Binder design against a bacterial SgcJ/EcaC family oxidoreductase

The target is a bacterial SgcJ/EcaC family oxidoreductase, or possibly one domain of it.

Target sequence: MLDEKTAIENLYAENVAALIAGDVAALARFYTHDAIQFPPGAPPLVGWDAIRSSLEHELDGIALDATVEIVEVVIAGDWAYARGHYHTAVIPQAGGRRTVTTGSWLDILKRQADGSWKISRSAWSSYEPAEEAT

Starting minibinder: RRRRRREIRKLRRLLLDDDDDDDDDDDDDDDDDDDDVDKVVDAVIEMMEEEHEEIQAAIKQLEANGDFEAAAELKAQWKKIAAEILAELEEIID

This is the structural model for those sequences.
């Protein structure tokens, strides 16, 4: 499909940029309204409203520096999956130690009626942080 | 295709705790290999299995804490989600 894989890769680049900017409202366009996130060790977040509220809460009082590495994108009709790795640094705005979380993610994407792609299901696992130098 | 359908039926039993699922049809037809469809289906199955384990652990923790209403809500929420995703899996393989 013409540039479908590139469109998905651009979605992730824009998603990460909005996340780093702390612009939770801008993230809405990357998720279907009925999207579900599966955070590690927590109940699923069902629907964009739940996902947005969780992000607003998690980002309150912090700055985020994140990278996402895409390992694989596979497209099958109106469905796709993407998977890869993430590295997230959280910097408390009130001061304190930078913490780093790494892990892997897997997303299921759905082609929308207008031809764009959105994340429909998203799961990730964090590796146990390397023992932080203390 | 037949391996994918069997895997989906096994996942349905695991996630929905459905003892009356009729899956006795062990059709031995080889899959018509659509490698991209297989990859998407396998990814969804992996996601569902990993999340199921995490949700079961969360339910057990809530019950151990005496939070039985929250545990029941989480169980019902997960069953609803799982049923929706299983239907999506069947759409993908067809």
């Amino acid at each position: 499909m013409l540039d479908e894989k590139t469109a998905i890769e651009n979605l992730y680049a824009e998603n990460v940029a909005a996340l780093i900017a702390g612009d939770v409202a801008a993230l809405a366009r990357f998720y279907t309204h009925d999207a579900i996130q599966f955070p590690p060790g927590a109940p699923p977040l069902v629907g964009w409203d739940a996902i947005r509220s969780s992000l607003e809460h998690e980002l309150d009082g912090i700055a985020l520096d994140a990278t996402v590495e895409i390992v694989e994108v596979v497209i099958a009709g109106d469905w796709a999956y993407a998977r890869g790795h993430y590295h997230t640094a959280v910097i408390p705005q009130a001061g304190g130690r930078r913490t780093v979380t790494t892990g892997s993610w897997l997303d299921i994407l759905k082609r929308q009626a207008d031809g764009s792609w959105k994340i429909s299901r998203s799961a990730w696992s964090s590796y146990e942080p390397a023992e932080e130098a203390t | 295709r037949r391996r994918r359908r069997r895997e989906i039926r096994k996942l349905r039993r695991l996630l929905l705790d459905d003892d009356d699922d009729d899956d006795d049809d062990d059709d031995d037809d080889d899959d018509d290999d659509d490698d991209d469809v297989d990859k998407v289906v396998d990814a969804v199955i992996e996601m569902m299995e990993e999340e199921h384990e995490e949700i079961q652990a969360a339910i057990k923790q809530l019950e151990a804490n005496g939070d039985f209403e929250a545990a029941a809500e989480l169980k019902a929420q997960w069953k609803k989600i799982a049923a929706e995703i299983l239907a999506e899996l069947e759409e993908i393989i067809d």

Every structure and binding outcome here comes from computation, not experiment.

Step 1. The binder takes Glu51 to Lys, Ala58 to Met, Glu91 to Asp and Ile92 to Val, and scores far above the start. In helix 2, Lys51 keeps the contact with target Phe38 and adds hydrogen bonds to the backbone of the target's Pro39 and Ala42. Met58 reaches the same loop at Gly41, Ala42 and Pro43, where alanine had no steady contact. In helix 3, Asp91 still grazes target Trp79 and Val92 still rests against it. The new loop contacts plausibly explain the gain, though no substitution is isolated. All four enter the baseline, the best design so far.

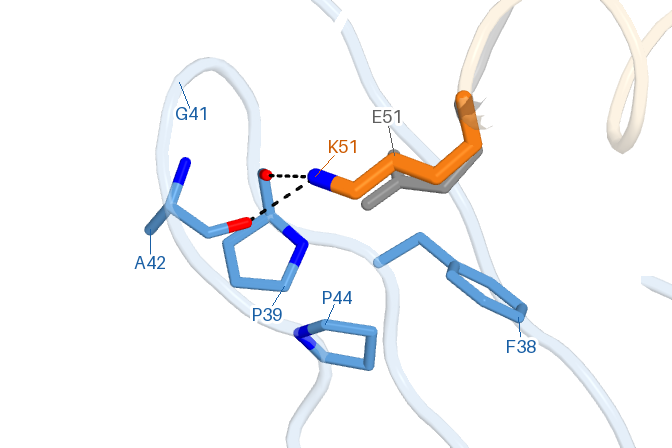
Binder Glu51 to Lys beside target Phe38, Pro39 and Ala42, with the old side chain gray, the new one orange and target residues blue. Dashes in these pictures mark polar contacts in a single prediction; the text follows the consensus of the predictions, so the two can differ.

Step 2. Binder Lys51 to Trp and Glu88 to Gln are predicted to be severely damaging together. The variant cannot be placed reliably, so its contacts are unknown. Tryptophan is much bulkier than the lysine that bonds to the target loop, and neutral glutamine cannot keep Glu88's salt bridge to target Arg121. Either could be responsible, and neither is kept.

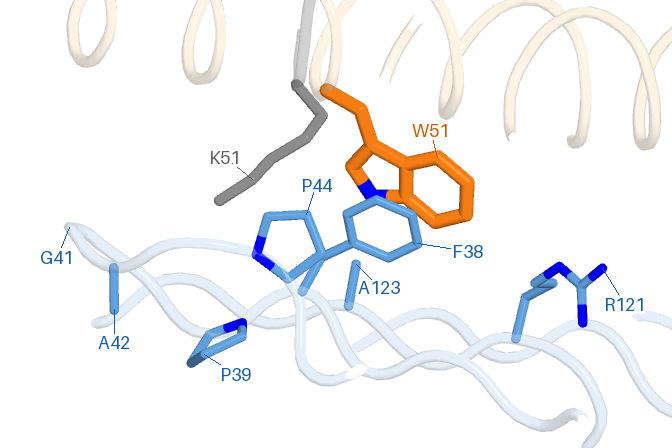
Binder Lys51 to Trp near target Phe38, Pro39 and Ala42.

Step 3. With binder Glu88 to Asp alone, the modelled interaction gets stronger. Glutamate pairs with target Arg121 and touches Trp79, but also lies close to the target's negatively charged Asp34. The shorter aspartate keeps the useful contacts without that close approach, probably easing repulsion. Binder Asp91 now lies against target Trp79 and hydrogen-bonds to it, while binder Lys51 moves its backbone bonding from target Pro39 and Ala42 to Phe38. Asp88 joins the baseline.

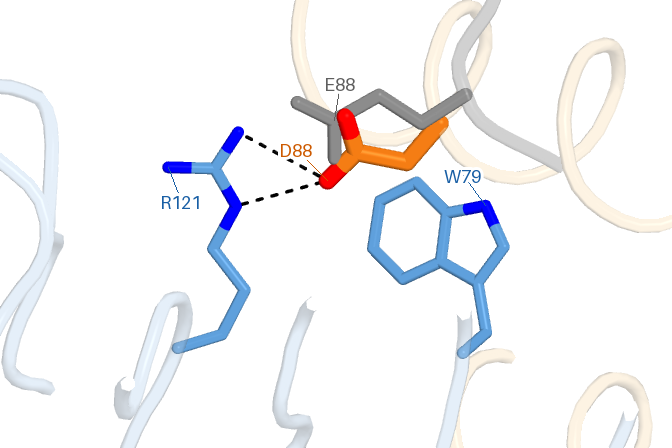
Binder Glu88 to Asp with target Trp79 and Arg121.

Step 4. Binder Ile85 to Tyr, in helix 3, is expected to give a much weaker binder. Tyrosine keeps isoleucine's contact with target Arg121 and also reaches Phe38. However, binder Lys51 and Glu54 lose their hydrogen bonds to the backbone of target Phe38 and Gly41 respectively, and binder Trp78 leaves target Pro44. The large ring may crowd the interface and displace its neighbors. Ile85 stays.

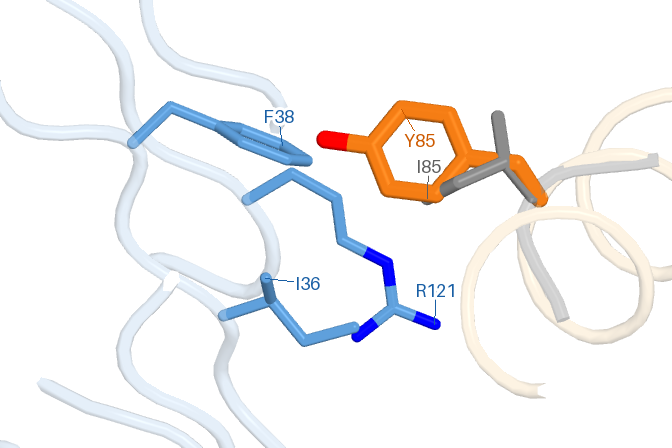
Binder Ile85 to Tyr among target Ile36, Phe38 and Arg121.

Step 5. A binder with Asp36 to Met, Gln77 to Ile, Ile81 to Leu and Ile85 to Asp scores far below the baseline. No dependable binding arrangement emerges. In the baseline, Asp36 lies against target Val74 and Ala76, Gln77 skims the loop around target Pro44, and Ile81 covers target Ile36, Phe38, Pro44 and Val46. Reshaping that nonpolar contact while putting a charge at nearby position 85 could be costly, but the effects cannot be separated. The set is dropped.

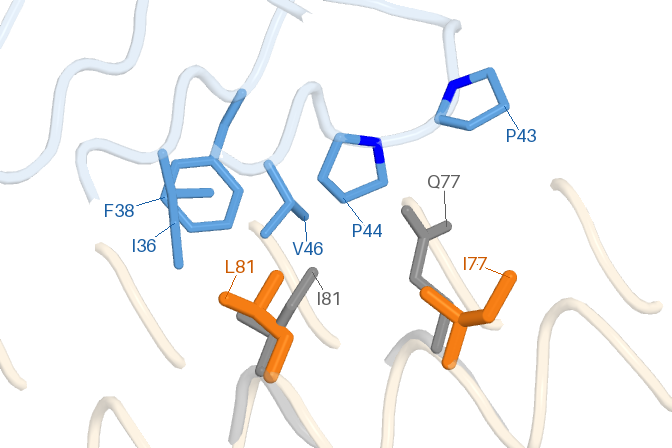
Binder Ile81 to Leu and Gln77 to Ile, laid onto the baseline pose near target Phe38, Pro44 and Val46.

Step 6. Binder Asp88 to Tyr and Asp91 to Val make the modelled interaction far weaker, and the binder's position becomes uncertain. In the baseline both aspartates touch target Trp79, Asp88 forms a salt bridge with target Arg121, and Asp91 forms one with target Lys110. Removing both acids from this positively charged patch is a likely cause. The aspartates are retained.

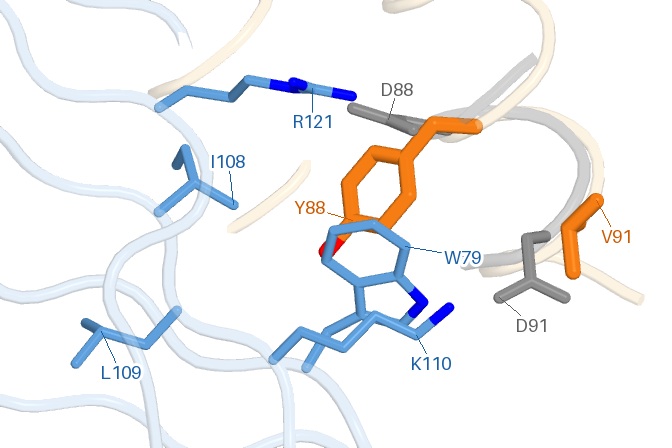
Binder Asp88 to Tyr and Asp91 to Val, overlaid on the baseline pose by target Trp79, Lys110 and Arg121.

Step 7. The binder substitutions Asp36 to Leu, Val37 to Ile, Glu54 to Leu and Asp91 to Gln are predicted to be highly damaging as a group. There is no trustworthy complex to inspect. The first two alter side chains beside target Ala76, leucine cannot make Glu54's hydrogen bond to the backbone of target Gly41, and Gln91 lacks the charge to pair with target Lys110. The cause remains unresolved, and the baseline stands.

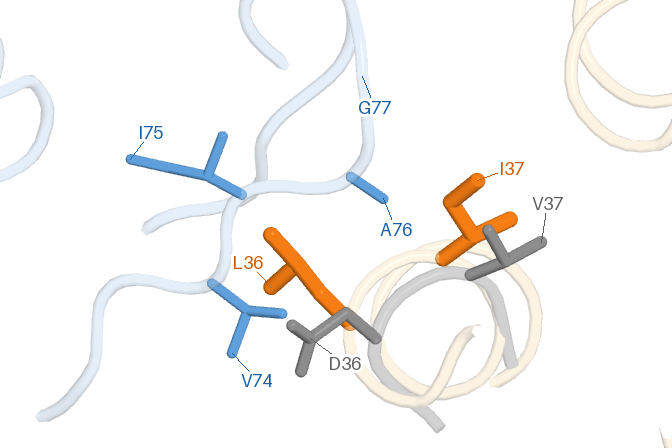
Binder Asp36 to Leu and Val37 to Ile, superimposed on the baseline pose beside target Val74, Ile75 and Ala76.

Step 8. On its own, binder Lys51 to Met scores far below the baseline. Lysine lies along target Phe38 and hydrogen-bonds to the backbone of Phe38 and Trp124. Methionine keeps the ring contact and adds target Ala123, but has no hydrogen bond donor. Helix 2 also shifts its packing: binder Val40 loses target Ala80, binder Ala43 loses target Leu106, and binder Met47 trades target Phe38 for Ile108. Lysine's amino group appears to anchor the helix in a way nonpolar contact cannot, and Lys51 stays.

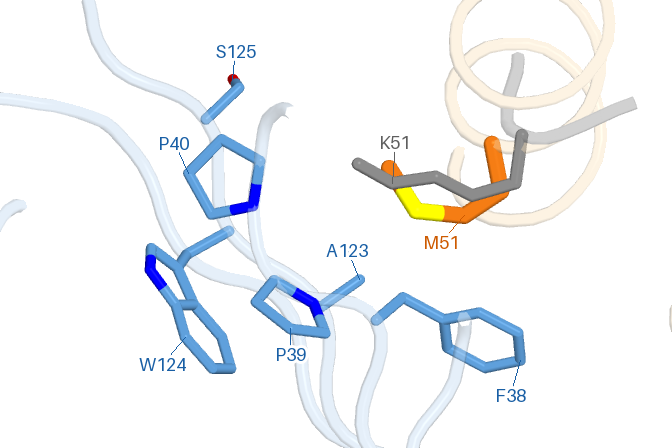
Binder Lys51 to Met near target Phe38, Ala123 and Trp124.

Step 9. Binder Arg1 to Ser and Glu84 to Ile are predicted to be advantageous. Position 1, at the tip of the chain, has no steady target contact in either form. In helix 3, Glu84 only brushes target Ile36 and Arg121, whereas Ile84 settles against Ile36. Matching one nonpolar side chain with another is the likelier source of the gain, although it is not tested alone. Both substitutions pass into the baseline.

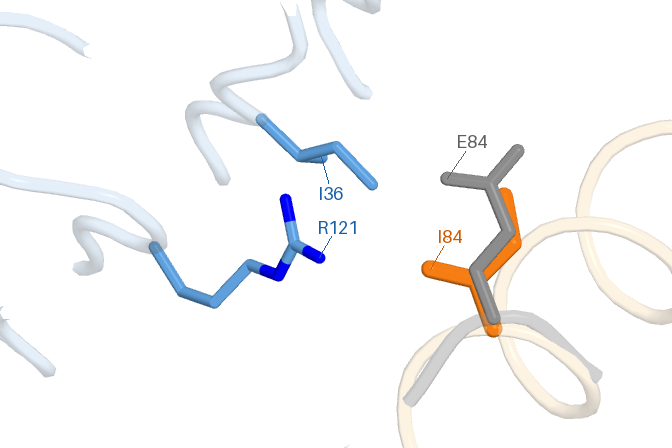
Binder Glu84 to Ile with target Ile36 and Arg121.

Step 10. Binder Asp36 to Asn and Ile81 to Thr are predicted to be tolerated, scoring about level with the baseline. Asn36 keeps target Val74 and Ala76 and adds a hydrogen bond to the backbone of Ile75. Thr81, branched like isoleucine, holds target Phe38 and Pro44 while exchanging Val46 for Ile36. Binder Lys51 returns to the backbone of target Pro39 and Ala42, binder Ile85 gains target Phe38, and binder Ile55 loses target Pro44. Gains and losses may cancel, and the pair is not adopted.

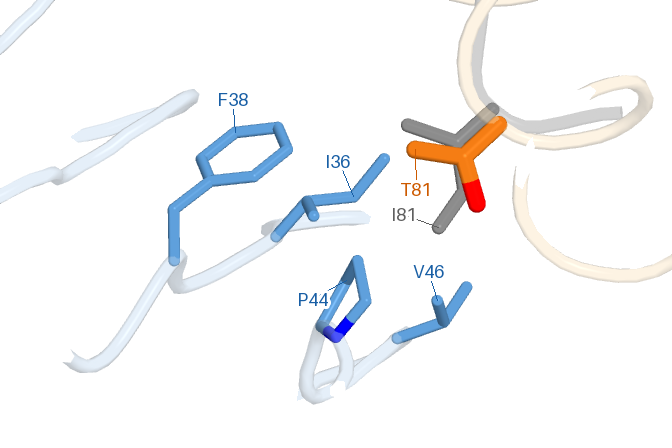
Binder Ile81 to Thr among target Ile36, Phe38, Pro44 and Val46.

Step 11. Binder Ile81 to Asp is expected to yield a weaker binder. Aspartate loses target Phe38 and only skims Pro44 and Val46, all of which isoleucine covers. Binder Ile85 picks up Phe38, but binder Met47 and Ile55 lose target Arg121 and Pro44 respectively. A short, charged side chain seems ill suited to this nonpolar patch, and Ile81 remains.

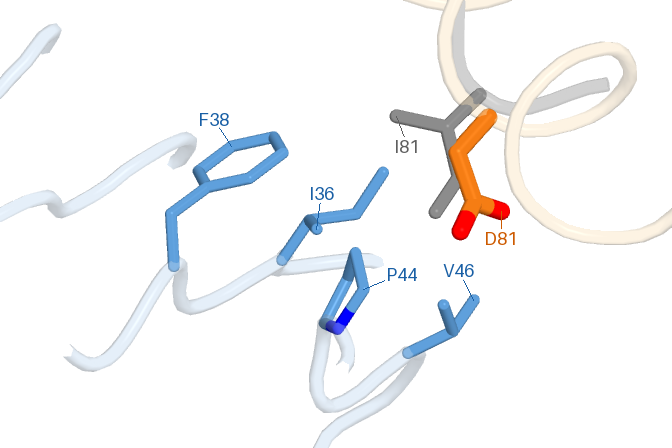
Binder Ile81 to Asp facing target Phe38, Pro44 and Val46.

Step 12. After binder Ile55 to Leu and Met58 to Ile, the modelled interaction is essentially unchanged. Leu55 takes over the contact with target Pro44, and Ile58 keeps target Gly41 and Ala42 without reaching Pro43. This stretch of loop appears to accept nonpolar partners of similar size and different shape. The baseline is left as it is.

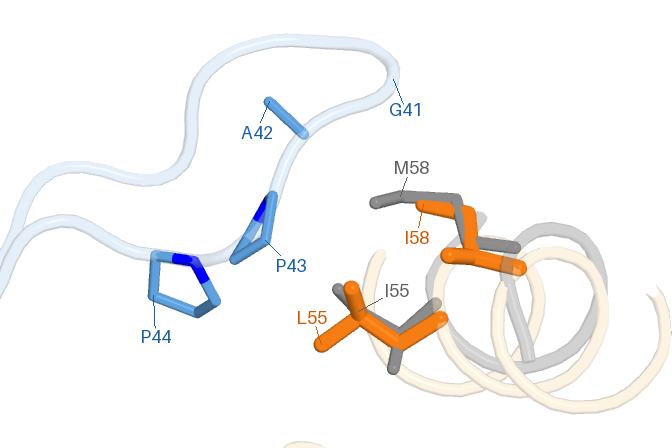
Binder Met58 to Ile and Ile55 to Leu along the target loop from Gly41 to Pro44.

Step 13. Binder Asp36 to Ile, Val40 to Arg, Ala43 to Val and Ile55 to Phe together score far below the baseline, with no convincing placement on the target. In the baseline, the small Val40 and Ala43 sit against target Tyr81, flanked by Ala80 and Leu106. Larger residues there, one of them charged, may hold helix 2 off the strands, though the substitutions at 36 and 55 could also contribute. None is carried forward.

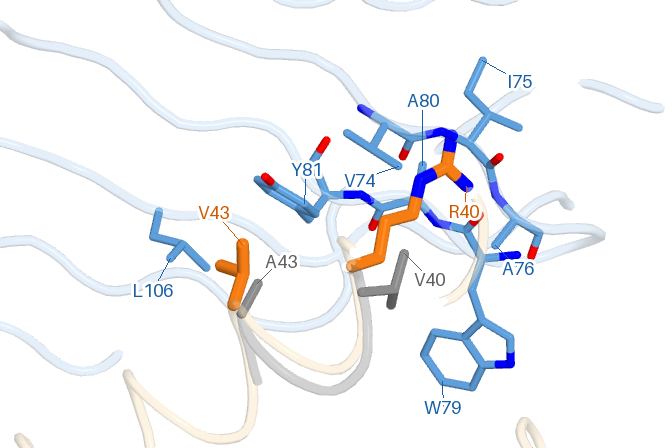
Binder Val40 to Arg and Ala43 to Val, laid onto the baseline pose near target Ala80, Tyr81 and Leu106.

Step 14. Binder Gln77 to Ala, in helix 3, is predicted to be damaging. Glutamine hydrogen-bonds to the backbone of target Pro44 in the current baseline, which alanine's side chain cannot do. The binder adopts a different pose, with Ala77 against target Trp79. The hydrogen bond may help set the orientation, though the rearrangement makes a local explanation uncertain. Gln77 is kept.

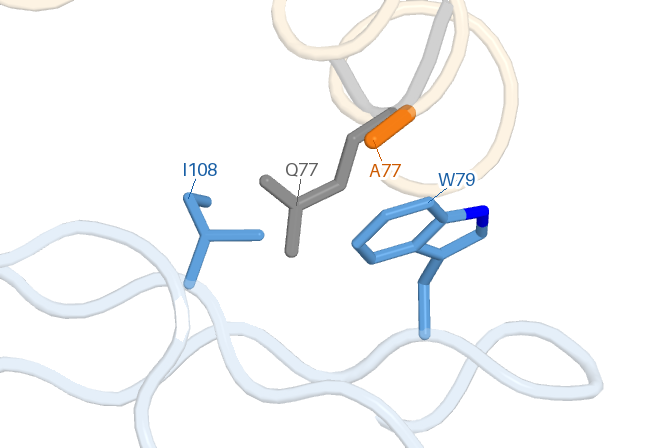
Binder Gln77 to Ala near target Trp79 and Ile108, with the old binder laid onto the new pose.

Step 15. With Val40 to Trp, Val44 to Phe, Leu74 to Phe and Asp88 to Gly, the binder is expected to be far weaker. Its location on the target is unresolved. Aromatic rings replace the valines that fit against target Ala80, Tyr81 and Ile108, as well as a leucine that grazes target Pro43. Glycine removes the salt bridge to target Arg121 and tends to destabilize helices. Crowding and lost charge are both plausible causes, and the set is discarded.

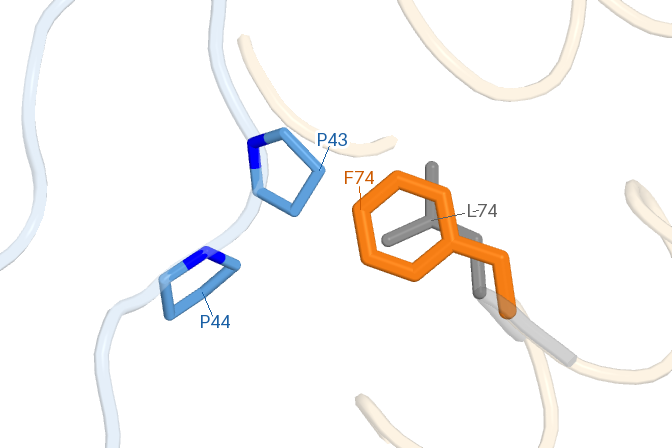
Binder Leu74 to Phe, overlaid on the baseline pose beside target Pro43 and Pro44.

Step 16. Binder Glu54 to Asp and Leu74 to Lys score about the same as the baseline. By now Glu54 only brushes target Pro39 to Gly41 and Ser125, and the shorter aspartate has no steady contact. Lys74 grazes target Pro43 as leucine does. Both positions seem peripheral, and neither substitution is taken up.

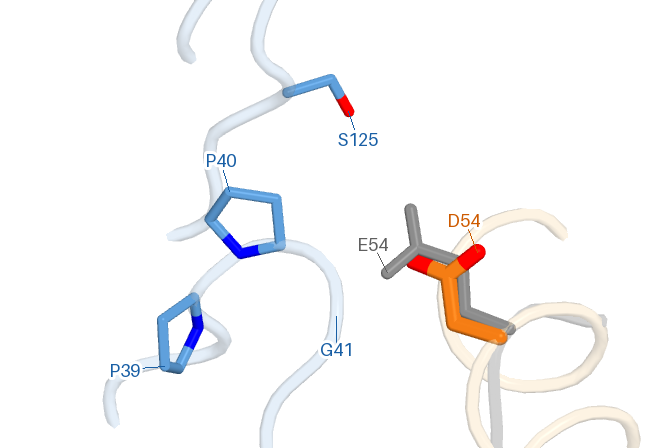
Binder Glu54 to Asp near target Pro39, Pro40, Gly41 and Ser125.

Step 17. The modelled interaction weakens with binder Ala43 to Trp and Leu74 to Met. Tryptophan keeps alanine's contacts with target Tyr81 and Leu106 and extends to Glu72 and Val74, while Met74 still only skims target Pro43. Binder Ile85 gains target Phe38, but the binder's Val40, Met47 and Ile55 lose the target's Ala80, Arg121 and Pro44 respectively. The bulky ring probably disturbs the seating of helix 2, although it is not isolated. The baseline holds.

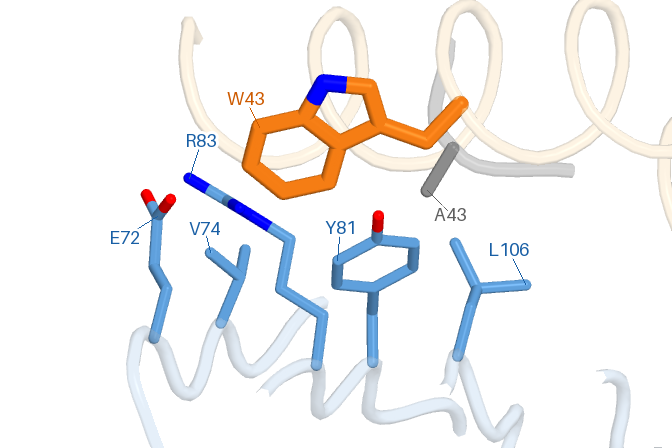
Binder Ala43 to Trp among target Glu72, Val74, Tyr81 and Leu106.

Step 18. Binder Lys51 to Arg with Ile81 to Asn scores below the baseline. Arginine reproduces lysine's contact with target Phe38 and its hydrogen bonds to the backbone of Phe38 and Trp124. Asn81 retains only target Pro44, losing Phe38 and Val46, while binder Ile85 again picks up Phe38. The resemblance to step 11 points to position 81 as the likelier cause. Neither substitution is kept.

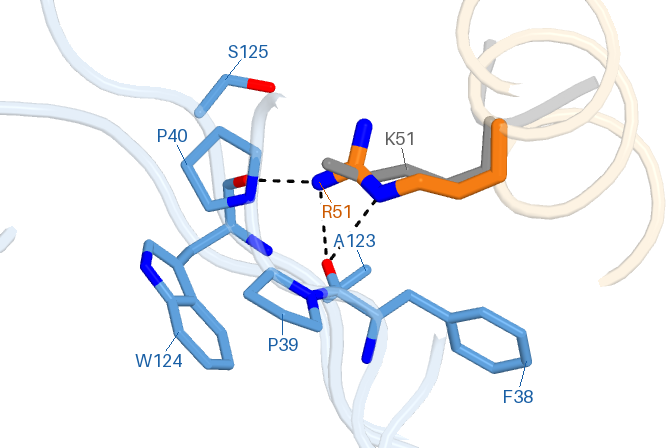
Binder Lys51 to Arg near target Phe38 and Trp124.

Step 19. Binder Asp36 to Lys, Leu74 to Ala, Ile84 to Gly and Asp91 to Asn are predicted to be strongly damaging. Lys36 keeps target Val74 and Ala76 and adds Ile75, but Ala74 and Gly84 make no steady contact, giving up the light touch on target Pro43 and the packing against target Ile36. Asn91 stays on target Trp79 without aspartate's hydrogen bond. Binder Met48 and Met58 also lose target Phe38 and Gly41 respectively. These losses, and perhaps a helix loosened by glycine, may add up. The set is not adopted.

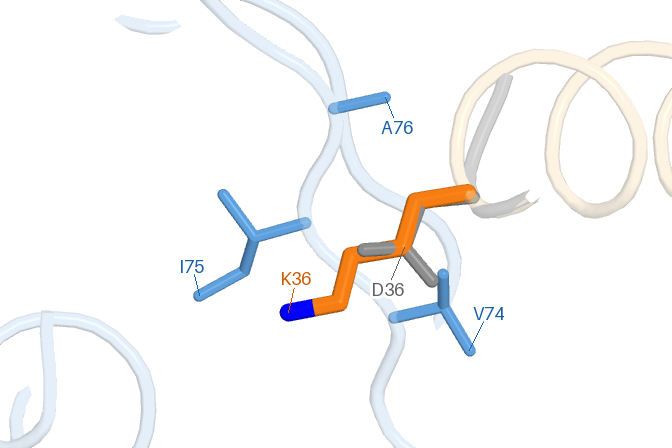
Binder Asp36 to Lys beside target Val74, Ile75 and Ala76.

The best design overall is the baseline from step 9, which scores far above the start and has a confidently predicted interface. It carries Arg1 to Ser, Glu51 to Lys, Ala58 to Met, Glu84 to Ile, Glu88 to Asp, Glu91 to Asp and Ile92 to Val.

Final sequence: SRRRRREIRKLRRLLLDDDDDDDDDDDDDDDDDDDDVDKVVDAVIEMMEEKHEEIQAMIKQLEANGDFEAAAELKAQWKKIAAIILADLEDVID

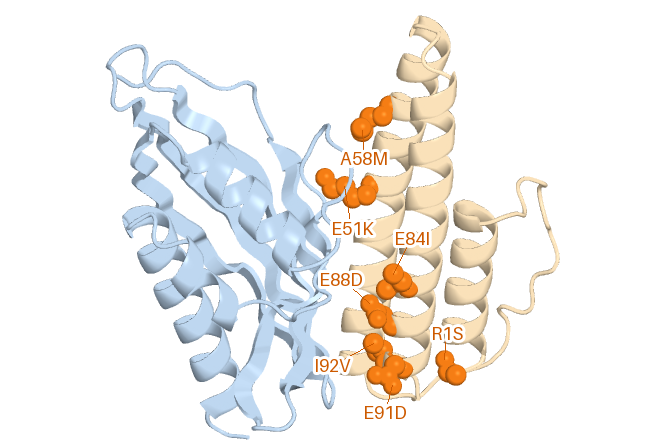
The final complex, with the target pale blue, the binder pale orange and side chains that differ from the start as orange spheres.

The predictions favor a binder that lays two helices across the target's strands and its Pro39 to Pro44 loop. On helix 2, they favor compact side chains at 40, 43 and 44 against target Tyr81, Leu106 and Ile108, with Met47 and Met48 at target Phe38. Position 51 appears to need a long hydrogen bond donor that reaches the target backbone: lysine is best supported, and arginine makes the same contacts. Medium-sized nonpolar residues at 55 and 58 cover the loop.

On helix 3, the predictions favor Gln77 bonding to the backbone of target Pro44, a branched residue at 81 that keeps contact with target Phe38, and isoleucines at 84 and 85 against target Ile36 and Arg121. Short acids suit the far end, with Asp88 pairing with target Arg121 while clear of Asp34, and Asp91 bonding to target Trp79. Binder positions 54 and 74 look more permissive.

The clearest things to avoid, each predicted to be damaging alone, are methionine at binder position 51, alanine at 77, aspartate at 81 and tyrosine at 85. Bulk at 40, 43 or 44 and removal of the acids at 88 and 91 also look unfavorable, though that evidence comes only from combined substitutions.